# Side-chain substitutions in an antibody Fv against a HigB family toxin

## The starting design

The target is a bacterial HigB family toxin from a type II toxin-antitoxin system, and the binder is an antibody Fv.

Target sequence: MRIFFMRIVSRKAVREATAEHPEWGASLNAWYKIAKNADWKNFADVRNSWKNSDVVGRFVVFDISHNRCRLIATIKYKWRMVYIRRVLSHAEYDEEEWQKS

Starting heavy and light chains: VH: QVQLQQSGPEVVKPGASVKMSCKASGYSITRNFMHWVRQKPGQGLDWIGYILRSLDETDYDEKFKGKATLTSDTSTSTAYMELSSLRSEDTAVYYCARQSFRPRKKKAFDYWGQGTLVTVSS VL: DIVMTQSPDSLAVSLGERVTMNCKSSQSLLVSNDNKYLLAWYQQKPGQSPKLLIYWGSTRASGVPDRFSGSGSGTDFTLTISSVQAEDVAVYYCQQLLYPYTFGGGTKLEIK

Computed backbone of the complex, before any changes:
Amino acid sequence: MRIFFMRIVSRKAVREATAEHPEWGASLNAWYKIAKNADWKNFADVRNSWKNSDVVGRFVVFDISHNRCRLIATIKYKWRMVYIRRVLSHAEYDEEEWQKS
Amino acid sequence: QVQLQQSGPEVVKPGASVKMSCKASGYSITRNFMHWVRQKPGQGLDWIGYILRSLDETDYDEKFKGKATLTSDTSTSTAYMELSSLRSEDTAVYYCARQSFRPRKKKAFDYWGQGTLVTVSS
Amino acid sequence: DIVMTQSPDSLAVSLGERVTMNCKSSQSLLVSNDNKYLLAWYQQKPGQSPKLLIYWGSTRASGVPDRFSGSGSGTDFTLTISSVQAEDVAVYYCQQLLYPYTFGGGTKLEIK
């Protein structure tokens, strides 16, 4: 039986983002539940758990709420740690989306 | 259109510092990585580090820690690199390069500045 | 750090010839089950800055002629130019994008 789950640092970031953007709440909570119950050994595992995820540099970016919200994390796979860096609106930080409208 | 315009060449003596600039247009420097890359005369490319203002993050390759300092001024859309304690082996062309932070986009350096030549001579 | 090794160091070919050059990484660059690799190729013409050619191991960047193709898997990657043109005289660099980033030593292409 597997005995290691990811530790998420921290749920506070998810709660704060949900409070500011209630429309993201269900999707952020779904992400949190999947992440805390995962044993991610590499990015391929992350992608299998959350299809709309990507890696850029040392950051993993999760698309949440139909591309309206991005959760940016660093993941220490060896230590089973997920550090939430920011939870941002997609429109706020996506210049190409602005160019399409 | 995305453009990266770098500051002009510098000739300096050993021990000096130099601060060069990379002015970005056509996109948000706040929302994307700005990387710096060194190319010594007749040699290949060495990654130096990056700045990403949206996360307030900078990081450096180990051999440039303490040598390079990366900053930016979002009001003028300009990234800076300062090189300290220059020696003759620091003579090189220094490039800035953009990497998109957007998910599912190319992960490579898609736009490059024209380079800044730094010559360290005694 | 991941070591990137390019071969050969230089090539000289005639116009219209097919050219291959190789890039090997010390670790797998696979990032997803759809065979995407964190591997890019750049072209640097004499006196110019590098220009992105290929990303994800095999995807051409916008505006890059279709005579350029990238292939390979795992640790072994190839850049192919199907019919070399005069303007293809350059040094070609591979880059791995599993942090921290490193470049290969380059392959210089010349026309005989």

Every structure and binding outcome described here is computed rather than measured. Residues are numbered sequentially along each chain, not by an antibody scheme.

The starting Fv sits over a stretch of the target running from D54 to V61. Heavy F33, L52, L55 and F101 gather around target F59, with some also reaching V56 or I72. Beside this hydrophobic patch, heavy E57 and D59 form salt bridges with target R58, while light Y99 and Y101 lie against target G57. Each variant is compared with the template, the best design up to that point.

## Light Y99->W + Y101->W

Both tyrosines belong to CDR-L3. Light Y99 rests on target G57 and R58, while light Y101 touches G57 and hydrogen-bonds to its backbone. The variant's complex is predicted to be less tight than the template's, and the pair is dropped. No reliable pose emerges. Tryptophan lacks the hydroxyl and may be too bulky so near the target backbone, but neither position can be blamed alone.

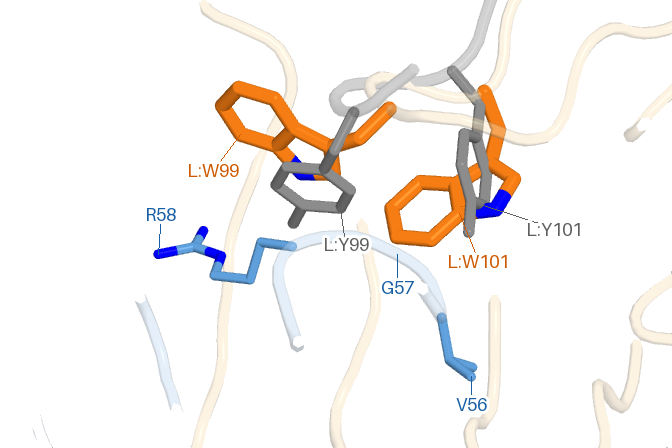
Light Y99->W + Y101->W near target V56, G57 and R58, with old side chains gray, new ones orange and target residues blue. In every panel, a dashed line is a polar contact in that particular model; some don't hold up in repeat predictions, and the text doesn't count them.

## Light N33->L + Y99->S

Light N33, in CDR-L1, only grazes target N48, whereas light Y99 covers G57 and R58. Versus the template, this pair is predicted to bind worse and is set aside. The binder's placement is uncertain. Losing the aromatic ring is a plausible cause, although the leucine could contribute.

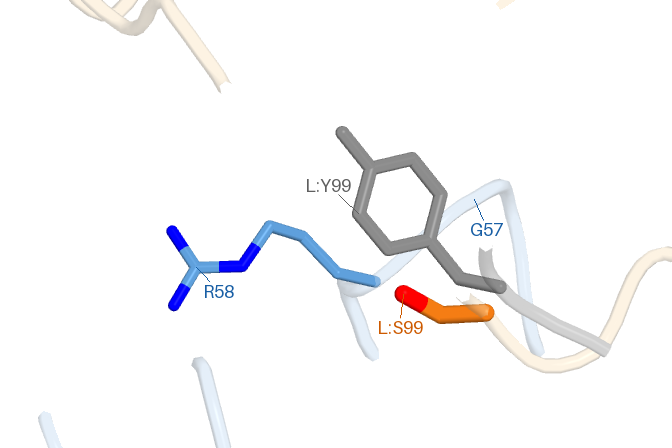
Light Y99->S beside target G57 and R58.

## Heavy L52->I + light Y99->N

Heavy L52, in CDR-H2, lies against target F59, and light Y99 against G57 and R58. The modelled variant associates less readily than the template, which stays in place. Again there is no dependable pose. Asparagine cannot supply tyrosine's broad face, and isoleucine's branching may fit F59 differently; either could be responsible.

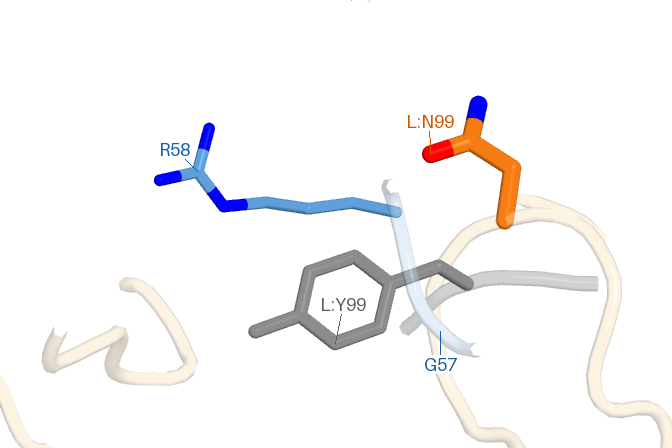
Light Y99->N beside target G57 and R58.

## Heavy E57->D

Heavy E57, in CDR-H2, forms salt bridges with target R58 and R85 and touches F59. Under E57->D, predicted binding is better, and the variant becomes the template. Aspartate retains R58 and F59 but gives up the bridge to R85. A shorter acid may pay less in flexibility to pair with R58, though the contacts alone do not explain the gain.

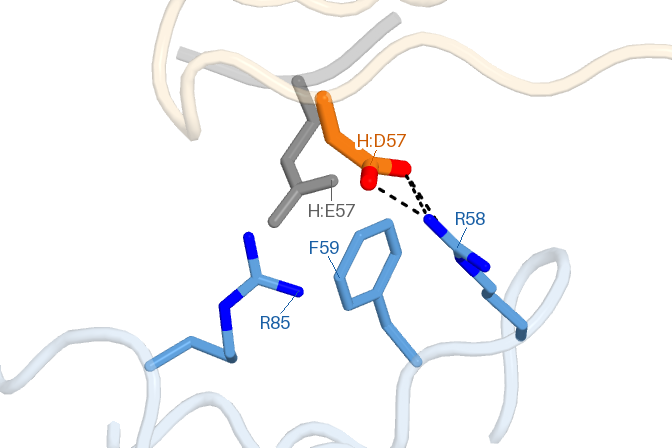
Heavy E57->D among target R58, F59 and R85.

## Heavy R31->S

In the current template, heavy R31 of CDR-H1 hydrogen-bonds to the backbone of target E92 and lies against E95 in a salt bridge. R31->S is expected to leave the binder about equally potent at binding, so it is not adopted. Serine keeps just a hydrogen bond to E95. The arginine's charge pairing therefore seems dispensable, perhaps because water competes for it.

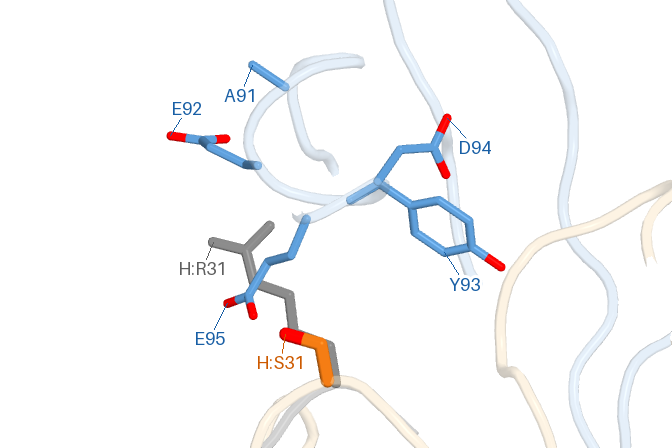
Heavy R31->S alongside target A91 through E95.

## Light Y99->D

Here the ring lying on target G57 and R58 is exchanged with no accompanying substitution. Introducing Y99->D greatly decreases predicted affinity, and the tyrosine stays. No trustworthy pose is found, even though an acid might seem a natural partner for R58. The site probably needs tyrosine's flat surface, and heavy D57 and D59 already supply negative charge to that arginine.

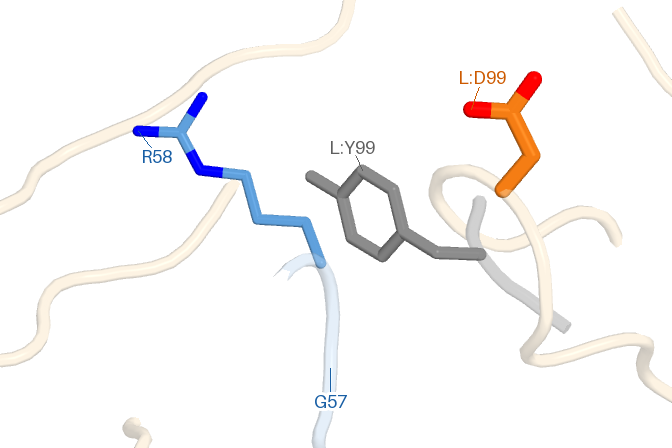
Light Y99->D next to target G57 and R58.

## Heavy K107->Y

Heavy K107, in CDR-H3, forms a salt bridge with target D54 and touches V56. The K107->Y complex is computed to be about as tight as the template's, which is retained. Tyrosine lies against both D54 and V56, and elsewhere heavy D56 gains a salt bridge to target R86. These gains may simply offset the lost charge pair.

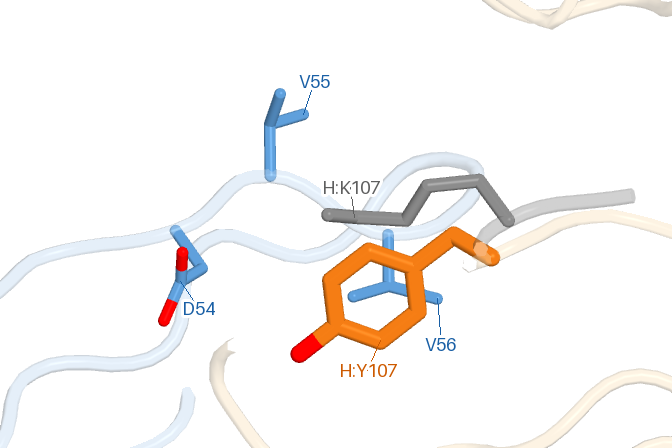
Heavy K107->Y beside target D54, V55 and V56.

## Heavy L55->Q + R102->Y

Heavy L55, in CDR-H2, contacts target F59, I72 and R86. Heavy R102, in CDR-H3, now only brushes target V56, Y93 and D94. Versus the template, the pair is predicted to bind about equally well and is not kept. Glutamine preserves the F59 and I72 contacts and makes a backbone hydrogen bond with R85, while tyrosine settles on Y93. Heavy R104 loses its backbone hydrogen bond to target D54, so gains and losses may cancel.

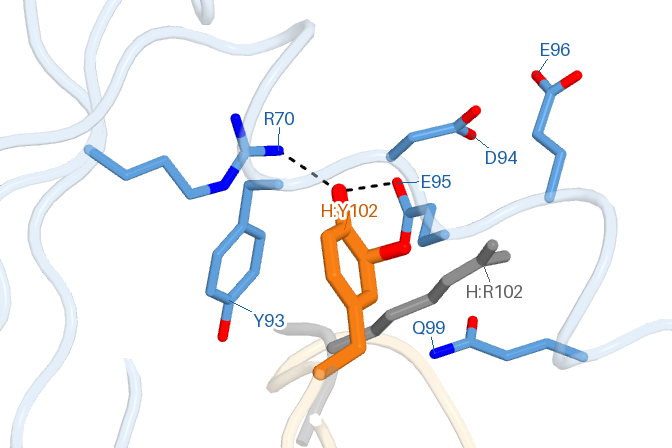
Heavy R102->Y with target R70, Y93 through E96, and Q99.

## Heavy G26->D + S28->T

Neither of these CDR-H1 residues has a persistent contact with the target. The modelled variant associates about as readily as the template, which remains unchanged. The new side chains make no lasting contact either, probably explaining the indifference. Heavy D57 picks up a salt bridge to target R85 without evident benefit.

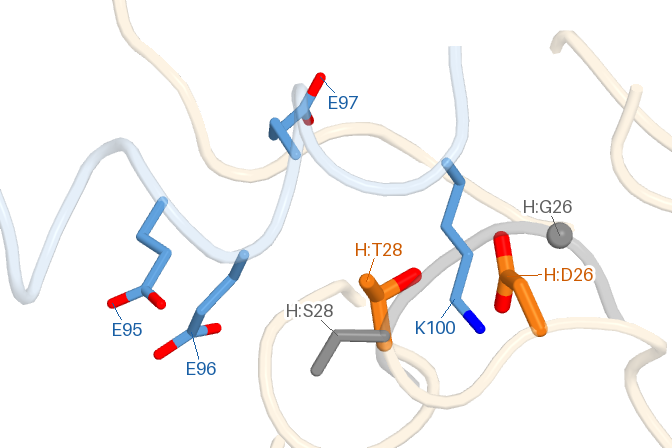
Heavy G26->D + S28->T, shown with target E95, E96, E97 and K100.

## Heavy R31->G + L55->F

Heavy R31 engages target E92 and E95, and heavy L55 lies on F59, I72 and R86. Under this pair, predicted binding is better, and both substitutions enter the template. Phenylalanine keeps the leucine's partners and adds R85, while glycine merely skims E97. Heavy F101 loses a backbone hydrogen bond to target Y93. An aromatic ring plausibly covers the hydrophobic patch and neighbouring arginines more fully, but its effect cannot be separated from the glycine's.

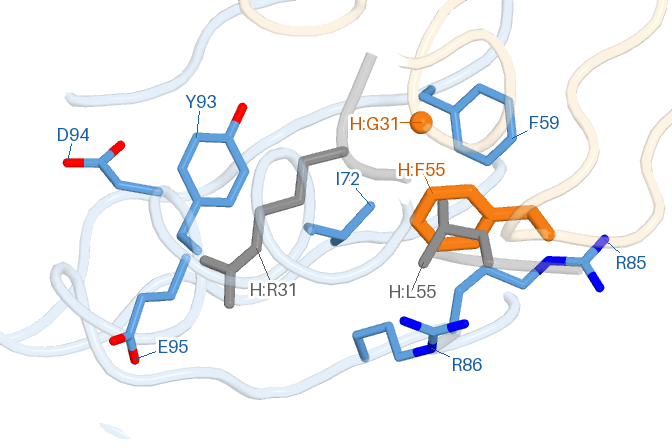
Heavy R31->G + L55->F with target F59, I72, R85, R86 and Y93 through E95.

## Heavy P103->A + K107->N

In this template's CDR-H3, heavy P103 rests on target D54 and V56, and heavy K107 has only marginal contact with D54. The pair is expected to make the binder more potent at binding, and it is carried forward. Alanine retains the proline's contacts, and asparagine hydrogen-bonds to the backbone of target V55. A short amide may suit this strand better than a loosely engaged lysine, and removing proline may let the loop adjust; the two effects are not resolved.

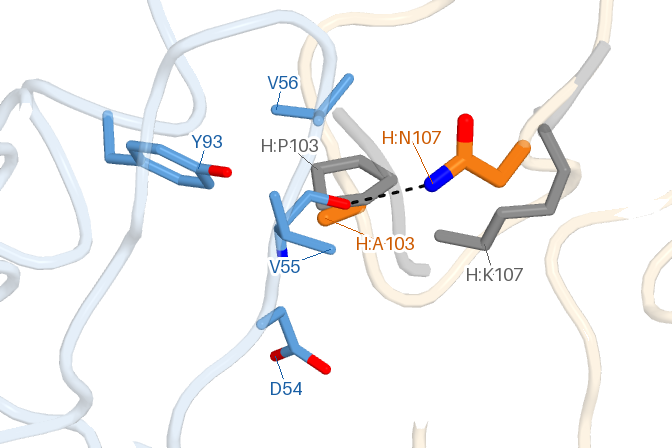
Heavy P103->A + K107->N near target D54, V55, V56 and Y93.

## Light S32->D

Light S32, in CDR-L1, just reaches target R47. Introducing S32->D leaves predicted affinity essentially unchanged, so the serine stays. Aspartate is equally peripheral and forms no salt bridge. An opposite charge nearby apparently offers little unless the side chains actually meet.

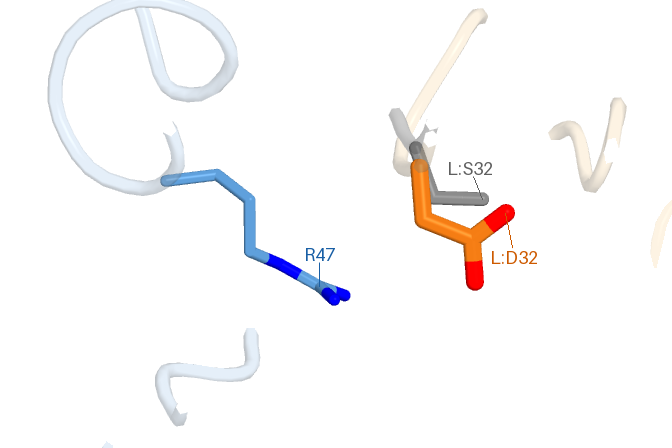
Light S32->D near target R47.

## Heavy F101->R + light Y101->F

Heavy F101, in CDR-H3, contacts target V56, F59, V61, I72 and Y93, while light Y101 hydrogen-bonds to the G57 backbone. The variant's complex is predicted to be far less tight than the template's, and both substitutions are discarded. Arginine leaves the hydrophobic patch, hydrogen-bonding to Y93 and pairing with E96. The light-chain phenylalanine still touches G57 but has no hydroxyl to bond with it. Heavy F55 also loses target R85, and heavy D59 its packing on R58. The new polar contacts seem a poor exchange for buried nonpolar surface, though either substitution could contribute.

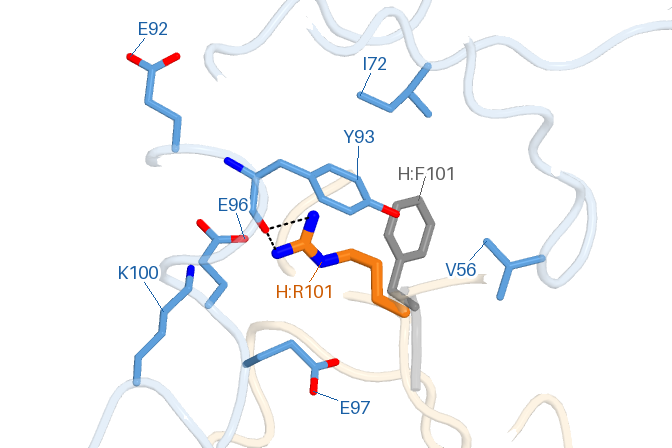
Heavy F101->R with target V56, I72, E92, Y93, E96, E97 and K100.

## Heavy A103->S + light Y99->D

Heavy A103 sits on target D54 and V56, and light Y99 on G57 and R58. Versus the template, this pair is predicted to bind far worse and is not retained. The pose shifts: serine makes a backbone hydrogen bond with target E97, and aspartate scarcely reaches R58. Heavy R104 takes over D54 and V56, but heavy F33 leaves V56 and light Y101 loses its hydrogen bond to G57. Since Y99->D alone caused a large loss earlier, it is the likelier cause.

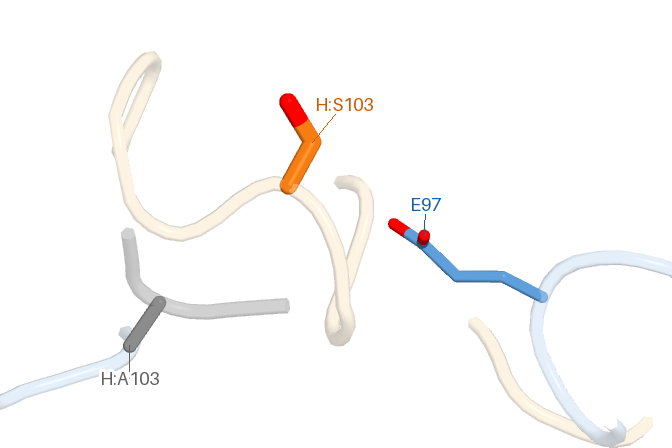
Heavy A103->S near target E97, with the old binder superimposed on the new pose.

## Heavy D57->E + F101->L

Heavy D57 pairs with target R58 and touches F59, while heavy F101 spans the patch from V56 to I72. The modelled variant associates far less readily than the template, which is kept. No pose can be assigned with confidence. Glutamate was already the less favored acid here, and leucine may be too small to replace the ring, so both may share in the loss.

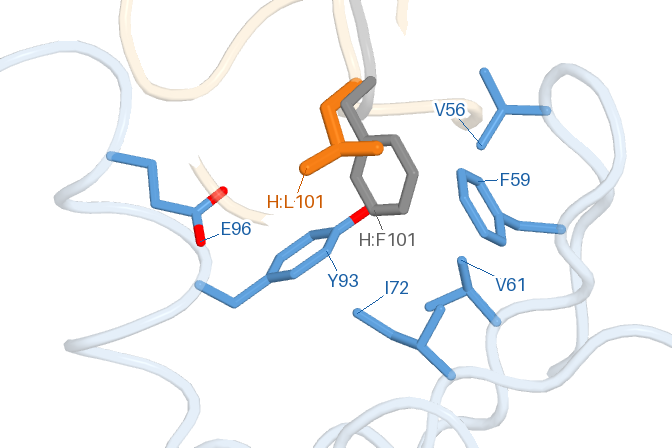
Heavy F101->L among target V56, F59, V61, I72, Y93 and E96.

## Heavy S54->Y + light L98->F

Heavy S54, in CDR-H2, makes a backbone hydrogen bond with target R86; light L98, in CDR-L3, has no stable contact. Under this pair, predicted binding is better, and the variant becomes the template. Tyrosine keeps that bond, lies against R86, E96, E97 and W98, and hydrogen-bonds to E96. Phenylalanine only grazes target F43 and V55. Heavy S28 and T30 now reach target E97, and heavy N32 reaches W98, while heavy F101 and R102 release Y93 and R102 loses D94. The contacts suggest that tyrosine helps secure the target's C-terminal segment, although it is not tested alone.

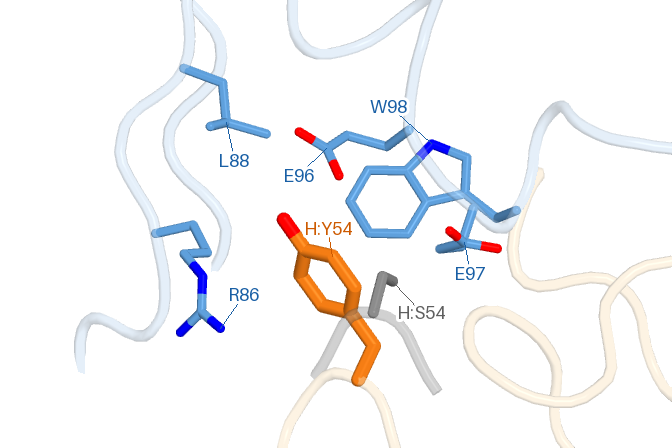
Heavy S54->Y among target R86, L88, E96, E97 and W98.

## The resulting design

The best design combines heavy R31->G + S54->Y + L55->F + E57->D + P103->A + K107->N with light L98->F. It is predicted to bind far better than the starting Fv, through a confidently modelled interface.

Final heavy and light chains: VH: QVQLQQSGPEVVKPGASVKMSCKASGYSITGNFMHWVRQKPGQGLDWIGYILRYFDDTDYDEKFKGKATLTSDTSTSTAYMELSSLRSEDTAVYYCARQSFRARKKNAFDYWGQGTLVTVSS VL: DIVMTQSPDSLAVSLGERVTMNCKSSQSLLVSNDNKYLLAWYQQKPGQSPKLLIYWGSTRASGVPDRFSGSGSGTDFTLTISSVQAEDVAVYYCQQLFYPYTFGGGTKLEIK

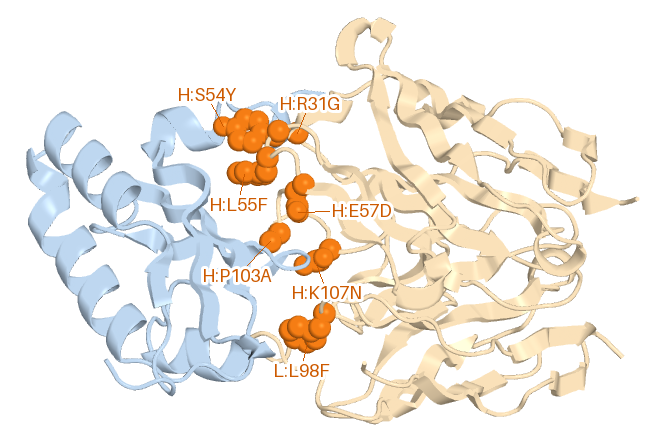
The whole final complex, with the target pale blue, the binder pale orange and side chains that differ from the start as orange spheres.

## What the target asks of a binder

The predictions favor aromatic coverage of the hydrophobic patch formed by target V56, F59, V61 and I72, supplied by heavy F33, F55 and F101 with help from L52. Target G57 and R58 are best met by tyrosines at light 99 and 101, with aspartates at heavy 57 and 59 pairing with the arginine.

Around this core, the favored design has alanine at heavy 103 against target D54 and V56, an amide at heavy 107 for the V55 backbone, and tyrosine at heavy 54 between target R86 and E96 through W98. These choices arise in paired substitutions, so their individual value is less certain.

The predictions argue most clearly against replacing light Y99, especially with an acid. Replacing heavy F101 or light Y101 also appears risky, though the evidence comes only from pairs. Peripheral charge pairs offer little, and extra salt bridges are not expected to make up for lost aromatic packing.